Reading the interface between a minibinder and a nitroreductase

The target was a deazaflavin-dependent nitroreductase from Mycobacteriales, possibly a single domain of it, and the binder was a helical protein of 90 residues.

Target sequence: MSGAEQIGHGKTVFANRAELDAFNEDVVAQLRRTGGVVEEGPYAGADRFLVLHSVGAKSGEPRQTPLFYLDVEGRWYLIGSFWGNQKHPAWVYNLLAHPNVRIEVKGQTLEAVARELEAEEREEIWARLVETAPNFAEYQAKTDRRIRLFELVR

Starting binder: DDDDDDEEILEAQFAFIEQMFLNGMFEAKSKEEKKKVIKRNMSNLRKLAEVVLVIILKNEENKEEAMQQKKFYVIDDFKILEKMLQELDQ

In silico complex, binder last:
């Protein structure tokens, strides 16, 4: 049963950490089984996801996070928008503290370094994102933090 | 690493919705497909916001403050997405 299909209709879909973790683990399991495609649930068909294996910035514990990645001419980018929240997503803090990671993508497990984009390079990738998803310019405008972009360098 | 922040459960669900939206927008090959992605995103956000709203309404002493805290999830993001739909029609 897809937990995402129950969101918003009189049910508490993720009432605790265990339910959230189970949902996350199910998405990861689907991506592993298929080599990169979410097969079931309201997000069935999603095929631009990877599984990020990072190290918790404070805890030092391993984390697995299914994330959308932007592919620009064979280079892969992560976008820490968190829809304009004033704080970064947890995985951004993890990458800043521990940039050497593993990723599961397109049926492969690869080691990578999460390299933060700066200056003109960031602007180029940001412009590509905003061209396709203009709402992200609005998310940047509503927060005081700079939305962080990372390349996964293999 | 935010292992003690229980309010992040809801935020993680919004984050999943955001990332699925990105997947759909980069997968879409036409203006009409992009409109469908945006509308689906708005539907998903409404469903999640309704769960949040039910929780807020059960807290009689803090309803107004809690509603202000959820303004973005319910109002601002919808306005942004509506603007995107209008711009695709131009």
């Amino acid at each position: 049963m897809s937990g995402a299909e129950q969101i918003g209709h009189g049910k508490t879909v993720f009432a605790n950490r265990a339910e959230l973790d189970a949902f996350n683990e199910d998405v990861v399991a689907q991506l592993r089984r298929t080599g990169g495609v979410v097969e079931e649930g309201p997000y069935a068909g999603a095929d631009r996801f990877l599984v990020l294996h990072s190290v918790g910035a404070k805890s030092g514990e391993p984390r697995q996070t299914p994330l959308f990645y932007l592919d620009v001419e064979g280079r892969w980018y992560l976008i820490g928008s968190f829809w304009g929240n004033q704080k970064h997503p947890a995985w951004v803090y993890n990458l800043l503290a521990h940039p050497n990671v593993r990723i599961e993508v397109k049926g492969q497990t690869l080691e990578a370094v999460a390299r933060e984009l700066e200056a003109e390079e960031r602007e180029e990738i940001w412009a590509r994102l905003v061209e396709t998803a203009p709402n992200f310019a609005e998310y940047q405008a509503k927060t005081d933090r700079r939305i962080r972009l990372f390349e996964l360098v293999r | 690493d935010d292992d003690d922040d229980d309010e992040e459960i809801l935020e993680a669900q919004f984050a999943f919705i955001e990332q699925m939206f990105l997947n759909g927008m980069f997968e879409a090959k036409s203006k009409e497909e992009k409109k469908k992605v945006i509308k689906r995103n708005m539907s998903n956000l409404r469903k999640l916001a309704e769960v949040v709203l039910v929780i807020i309404l059960k807290n009689e002493e803090n309803k107004e403050e809690a509603m202000q805290q959820k303004k973005f999830y319910v109002i601002d993001d919808f306005k942004i997405l509506e603007k995107m739909l209008q711009e695709l029609d131009q």

All structures and binding outcomes here came from computation, and none was measured.

The starting binder lay against the target mainly through its first helix, which ran from target Phe14 and Leu20, past Phe82 and Trp83, to a largely hydrophobic surface around Phe49, Phe68 and Phe136. Its third helix met the target from Pro134 to Lys142. At each step a script made swaps in the baseline, the best binder so far.

Step 1. Ile17→Gln/Gln19→Leu/Leu22→Lys/Phe72→Ile changed two helices. Ile17 had grazed target Tyr43, Gln19 had hydrogen-bonded to the target's Phe68 backbone, Leu22 had touched target Phe68 and Phe136, and Phe72 had met target Lys142. Engineered into the baseline, the swaps greatly loosened predicted binding. No reliable pose emerged. Placing a charged lysine between aromatic rings was a plausible cost, though no swap was isolated.

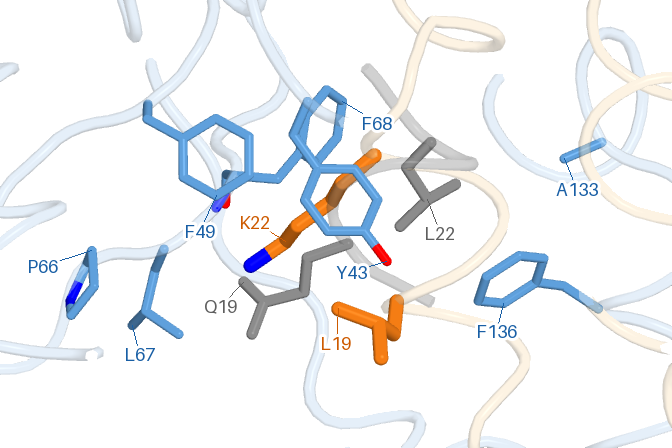
Leu22→Lys and Gln19→Leu are laid onto the earlier pose near target Phe49, Phe68 and Phe136, with old side chains gray, new ones orange and target residues blue. Each close-up shows one of several predicted models, with close polar atoms joined by dashes; some don't hold up in repeat predictions, and the text doesn't count them.

Step 2. Ile17→Leu/Phe21→Trp/Met25→Ser/Glu27→Tyr replaced residues lying, respectively, by target Tyr43, Asn135 and Phe136, Thr132, and the like-charged Asp47. The set seemed to diminish predicted affinity sharply. Tyr27 reached target Arg48, Phe68 and the Asp71 backbone, but Ser25 had no steady partner and Trp21 traded target Phe136 for Trp83. Binder Asp77 also lost its hydrogen bond to target Tyr139. These losses may have outweighed the gains.

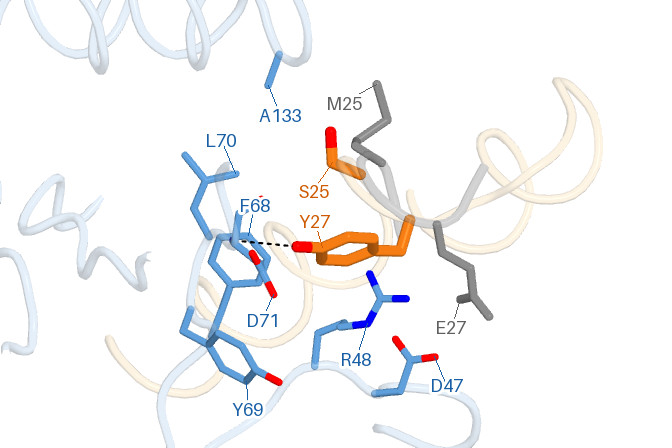
Glu27→Tyr and Met25→Ser are shown with target Asp47, Arg48, Phe68 and Asp71.

Step 3. Ile17→Trp enlarged a side chain that had only brushed target Tyr43. Relative to the baseline, computed affinity was neither clearly raised nor lowered, and the swap was not kept. The indole touched target Thr12, Val13 and Trp83. The position apparently had room for bulk, but filling it brought no evident benefit.

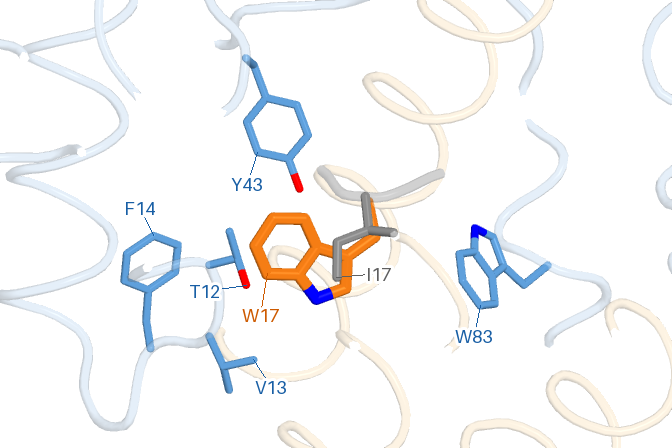
Ile17→Trp is shown with target Thr12, Val13, Tyr43 and Trp83.

Step 4. Phe21→Ile removed a ring that had rested on target Asn135 and Phe136. Owing to this swap, the modelled complex weakened. Ile21 touched only target Trp83, and binder Asp77 lost target Tyr139. Phenylalanine's size and flat shape probably suited the space beside the target's helix better than a short, branched chain.

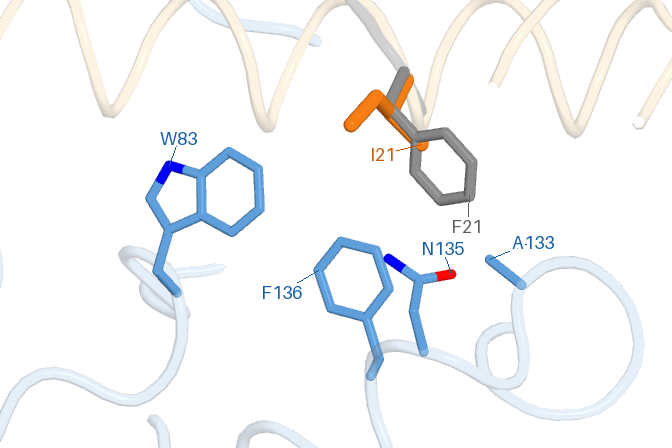
Phe21→Ile is shown with target Trp83, Asn135 and Phe136.

Step 5. In Phe16→Met/Gln19→Tyr/Phe21→Glu/Phe72→Leu, the old residues had touched, in order, target Phe23, Phe68, Phe136 and Lys142, among others. The combination loosened predicted binding severely. The complex could not be placed with confidence. Removing three rings and putting a carboxylate near target Phe136 could each have contributed.

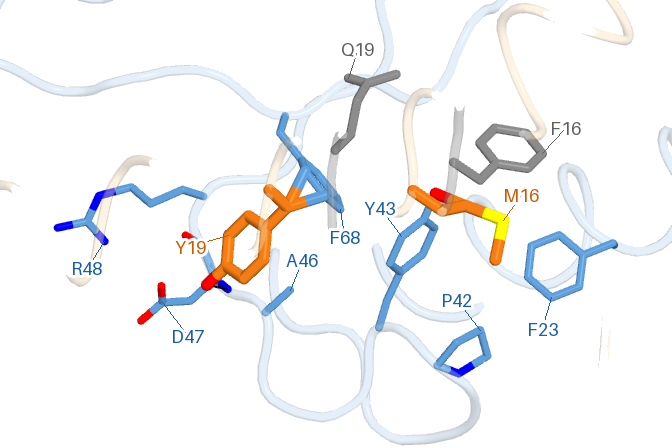
Gln19→Tyr and Phe16→Met are shown with target Phe23, Tyr43 and Phe68.

Step 6. Lys63→Gly altered a third-helix residue with no lasting target contact. The swap seemed to enhance predicted affinity, and this variant became the baseline. Gly63 made no contact either, but target Lys142 left binder Phe72 to pack against binder Tyr73 and form a salt bridge with binder Asp76. Glycine's flexibility may have let the helix settle differently, although the contacts did not establish a cause.

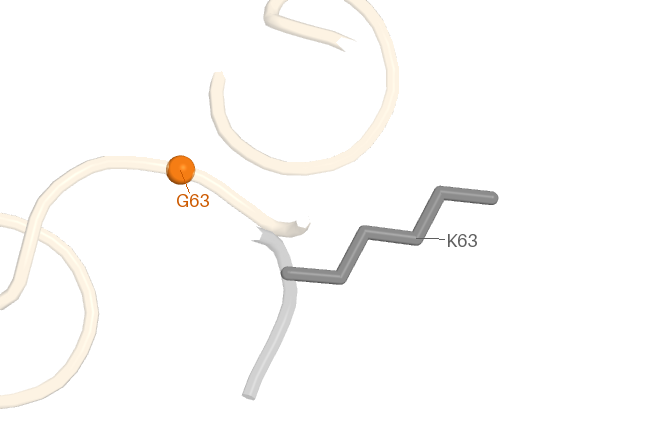
Lys63→Gly is shown with the old binder laid onto the new pose and no target residue near enough to draw.

Step 7. Next came Glu11→Asp/Gln19→Leu/Glu27→Tyr/Asn44→Tyr. Glu11 had touched target Phe82 and Trp83 and paired with Lys87, Gln19 and Asn44 had hydrogen-bonded to the target's Phe68 backbone and Thr12, and Glu27 had skimmed target Arg48. Against the baseline, predicted affinity was lowered. The shorter Asp11 lost the salt bridge, and both hydrogen bonds disappeared. Leu19 added packing on target Pro66 and Leu67, which apparently could not make up for the polar losses.

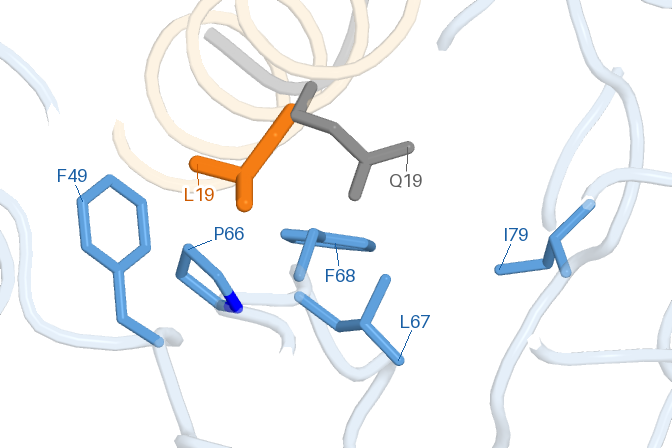
Gln19→Leu is shown with target Phe49, Pro66, Leu67 and Phe68.

Step 8. Gln13→Met/Phe16→His/Ile17→Leu/Asn23→Pro reworked the first helix. Gln13 and Asn23 had hydrogen-bonded to the target backbone at Phe14 and Arg48, Phe16 had lain against target Phe23 and Tyr43, and Ile17 had made only glancing contact. With these swaps, the modelled complex weakened greatly. His16 found hydrogen bonds to target Thr12 and Tyr43, but both original backbone bonds vanished. Proline, lacking an amide hydrogen, may also have disturbed the helix.

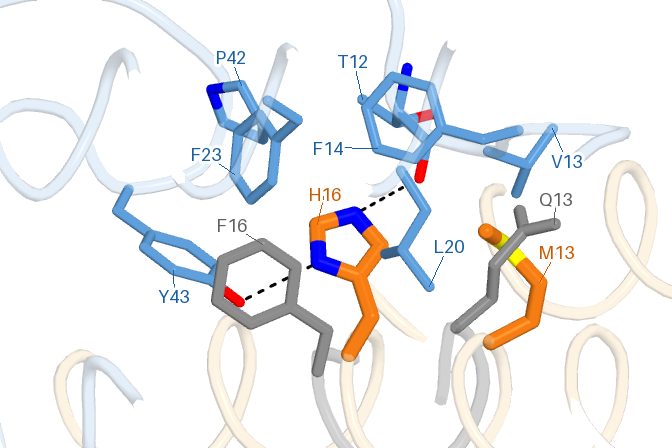
Phe16→His and Gln13→Met are shown with target Thr12, Phe14, Phe23 and Tyr43.

Step 9. Glu8→Asp/Gln13→Leu/Phe16→Tyr/Glu27→Pro replaced, in order, a salt-bridge partner of target Arg17, a backbone partner of target Phe14, a ring on target Phe23 and Tyr43, and a residue barely reaching target Arg48. Introduced together, they markedly loosened predicted binding. The binder shifted, Asp8 and Leu13 had no steady contacts, and Tyr16 kept only target Tyr43. Lost polar anchors and a helical proline were both possible causes.

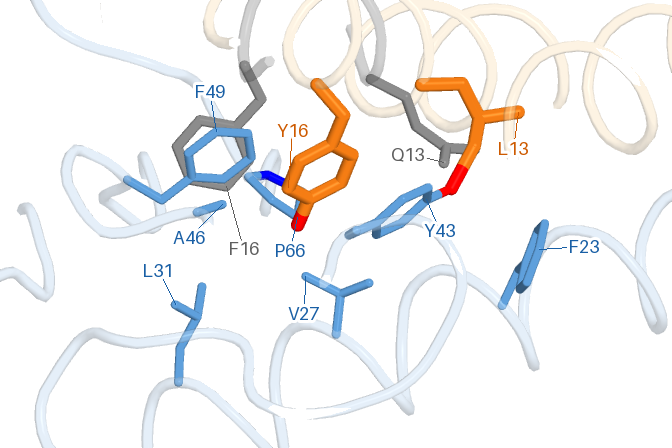
Phe16→Tyr and Gln13→Leu are shown near target Phe23, Val27 and Tyr43, with the old binder laid onto the new pose.

Step 10. Leu22→Ile exchanged one isomer for another at a position against target Phe68 and Phe136. The swap seemed to diminish computed affinity drastically. Ile22 kept both partners and added target Leu129, so its own contacts did not explain the result. Branching closer to the backbone may have nudged the helix, since binder Gln13 lost its hydrogen bond to the target's Phe14 backbone.

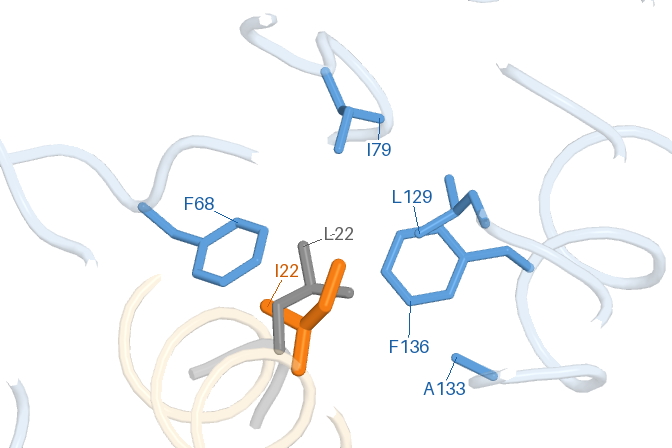
Leu22→Ile is shown with target Phe68, Leu129 and Phe136.

Step 11. Before Phe14→Ile/Phe26→Tyr/Glu27→Arg/Leu48→Ala, binder Phe14 had touched target Trp83, Phe26 had sat among target Phe68, Leu70, Leu129 and Thr132, Glu27 had grazed target Arg48, and Leu48 had covered target Val13. Predicted affinity fell far below the baseline's. Arg27 formed a salt bridge with target Asp47 but approached the positive Arg48. Tyr26 lost target Leu129 and Ala48 lost target Val13, suggesting that poorer hydrophobic packing contributed.

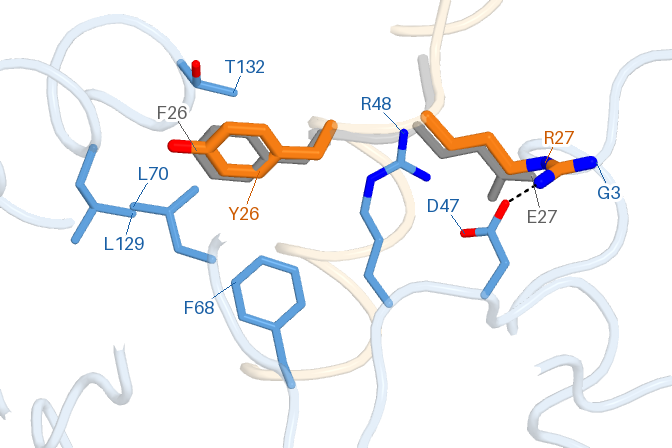
Phe26→Tyr and Glu27→Arg are shown with target Asp47, Arg48, Leu70 and Leu129.

Step 12. Glu18→Pro/Gln19→Val/Asn23→Arg/Met84→Tyr involved three hydrogen-bonding residues. Glu18 had bonded to target Ser81, Phe82 and Trp83, Gln19 to target Phe68, and Asn23 to target Arg48, while Met84 had rested on target Pro134 and Asn135. Owing to the swaps, the modelled complex weakened severely. No dependable pose remained, plausibly because several backbone-binding groups went at once and a proline entered mid-helix.

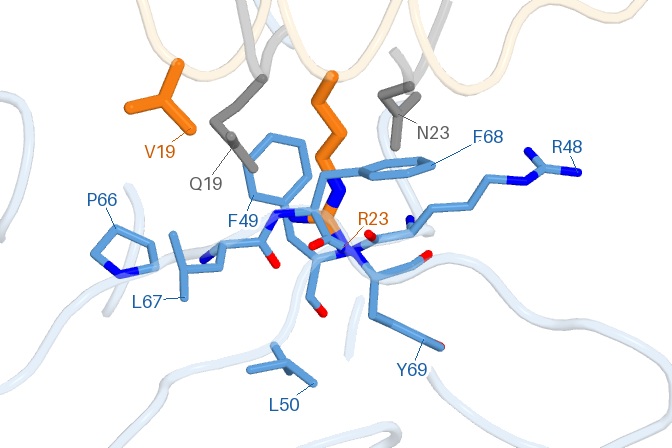
Asn23→Arg and Gln19→Val are laid onto the earlier pose near target Arg48, Phe49 and Phe68.

Step 13. In Ala12→Glu/Ser43→Asp/Leu81→Met/Lys83→Arg, Ala12 had brushed target Leu20, Leu81 had touched target Asn135, and the other two had lacked steady partners. Engineered into the baseline, the swaps tightened predicted binding, and all four were carried forward. Glu12 formed a salt bridge with target Arg17, despite lying near the negative Asp21, and Arg83 paired with target Glu138. Met81 kept its predecessor's contact, and Asp43 made none. The new charge pairs were a likely explanation, though neither was tested alone.

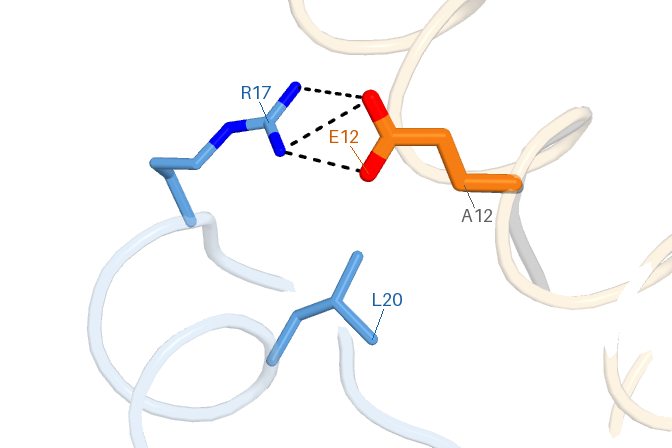
Ala12→Glu is shown with target Arg17 and Leu20.

Step 14. Glu11→Met/Phe14→Tyr/Gln19→Met/Leu22→Phe changed two residues on target Trp83 and two on target Phe68. Glu11 had also paired with target Lys87. The set seemed to diminish predicted affinity greatly. The pose moved, the salt bridge and Gln19's backbone bond were gone, Tyr14 had no steady contact, and Phe22 kept only target Phe136. Methionines could not reproduce the polar links, and the larger ring may have fitted poorly at position 22.

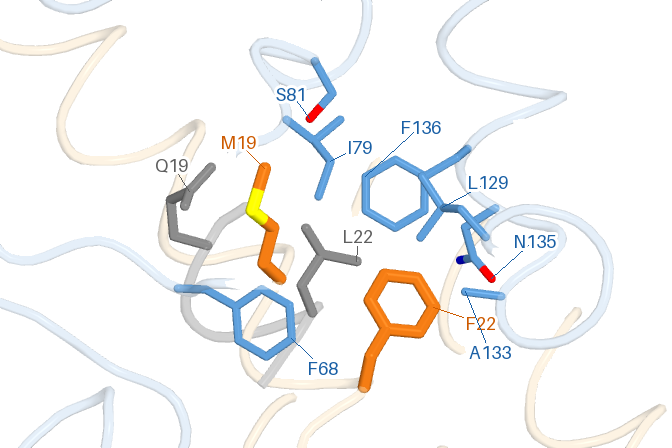
Leu22→Phe and Gln19→Met are shown with target Phe68, Ile79 and Phe136.

Step 15. Phe14→Tyr/Ala15→Lys/Asp76→Glu/Ile80→Glu replaced residues that had met, in order, target Trp83, Phe82, Lys142, and Asn135 with Glu138. Relative to the baseline, computed affinity was lowered. Tyr14 still touched target Trp83, but Lys15 left target Phe82, Glu76 failed to keep the salt bridge, and Glu80 put a negative charge beside target Glu138. Poorer charge matching probably played a part.

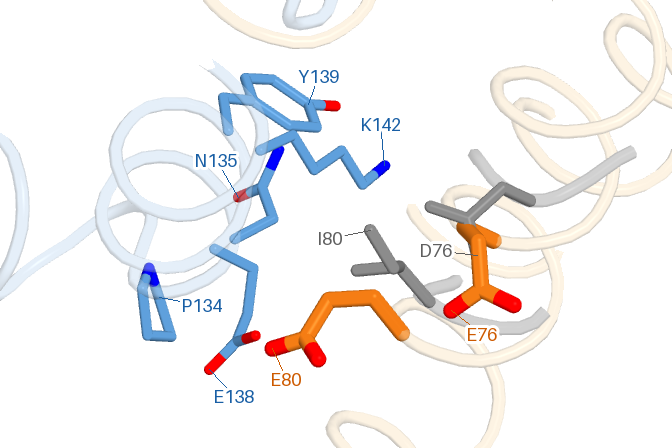
Ile80→Glu and Asp76→Glu are shown with target Asn135, Glu138 and Lys142.

Step 16. For Phe14→Leu/Phe16→Leu/Tyr73→Trp/Met81→Leu, the old partners were target Trp83 for Phe14, target Phe23, Val27 and Tyr43 for Phe16, target Trp83, Asn85 and Lys142 for Tyr73, and target Asn135 for Met81. With these swaps, the modelled complex became much weaker. Both Leu14 and Leu81 touched target Trp83, but Leu16 retained only target Phe23 and Trp73 only target Asn85. The original rings at positions 16 and 73 seemed better shaped to span several partners.

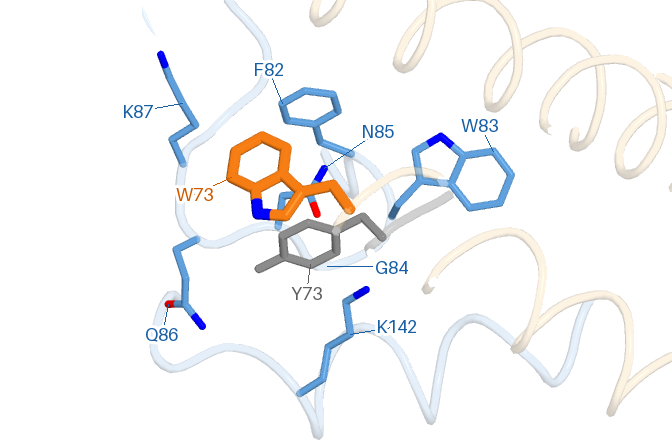
Tyr73→Trp is shown with target Trp83, Asn85 and Lys142.

Step 17. Asp77→Asn neutralized a residue hydrogen-bonded to target Tyr139. The swap loosened predicted binding. Asn77 kept the bond and added target Trp83, so lost contacts at this position were not the explanation. A carboxylate may have accepted the tyrosine's hydrogen bond more strongly, or benefited from the nearby target Lys142.

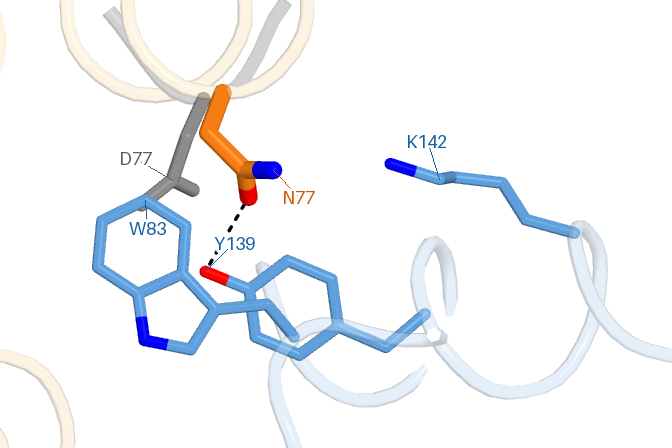
Asp77→Asn is shown with target Trp83, Tyr139 and Lys142.

Step 18. Gln19→Tyr/Met20→Trp/Leu48→Met/Met84→Gln touched all three helices. Gln19 had bonded to the target's Phe68 backbone, Met20 had nestled among target Tyr43, Ala46 and Phe49, Leu48 had met target Val13, and Met84 had lain on target Pro134 and Asn135. The swaps seemed to diminish predicted affinity steeply. The binder shifted, Tyr19 lacked the backbone bond, and Trp20 kept only target Tyr43. Adjacent large rings may have crowded the site, and a new bond from Gln84 to the target's Thr132 backbone did not compensate.

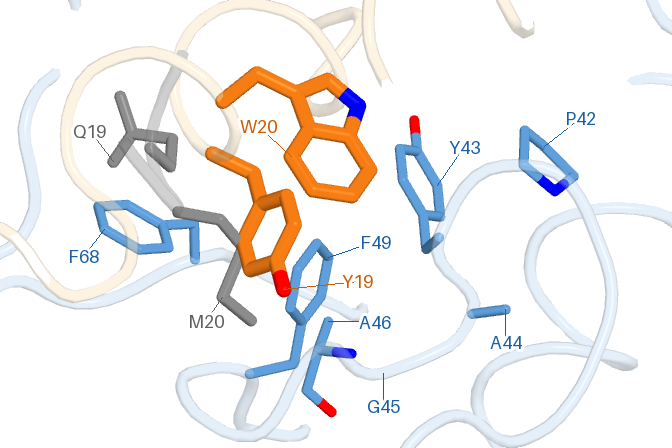
Gln19→Tyr and Met20→Trp are shown near target Tyr43, Ala46, Phe49 and Phe68, with the old binder laid onto the new pose.

The best design came from step 13 and carried Ala12→Glu/Ser43→Asp/Lys63→Gly/Leu81→Met/Lys83→Arg. It was predicted to bind far better than the start, with a confidently modelled interface.

Final binder: DDDDDDEEILEEQFAFIEQMFLNGMFEAKSKEEKKKVIKRNMDNLRKLAEVVLVIILKNEENGEEAMQQKKFYVIDDFKIMERMLQELDQ

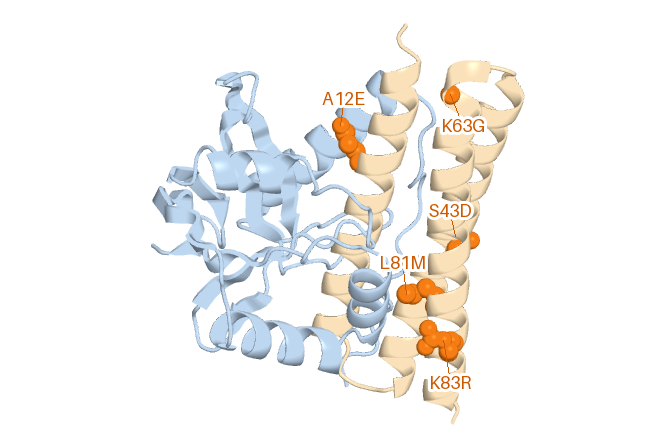
The final complex is shown with the target pale blue, the binder pale orange and side chains that differ from the start as orange spheres.

The predictions favored a first helix that combined fitted hydrophobic side chains with polar groups gripping the target's backbone. Single swaps supported binder Leu22 against target Phe68 and Phe136, binder Phe21 beside target Asn135, and, on the third helix, a charged Asp77 at target Tyr139. Evidence elsewhere came from combined swaps and was less certain. It favored binder Phe14, Phe16, Met20, Phe26 and Tyr73 for packing, and binder Gln13, Glu18, Gln19 and Asn23 for backbone hydrogen bonds.

Around that core, the predictions favored complementary charges: binder Glu8 and Glu12 by target Arg17, Glu11 by target Lys87, Asp76 by target Lys142, and Arg83 by target Glu138. Glycine was preferred to lysine at binder position 63, away from the interface, and position 17 tolerated bulk without gain. Variants fared worse when they put proline in the first helix, placed charges against the aromatic core, set an acid at binder position 80, or traded backbone hydrogen bonds for nonpolar contact.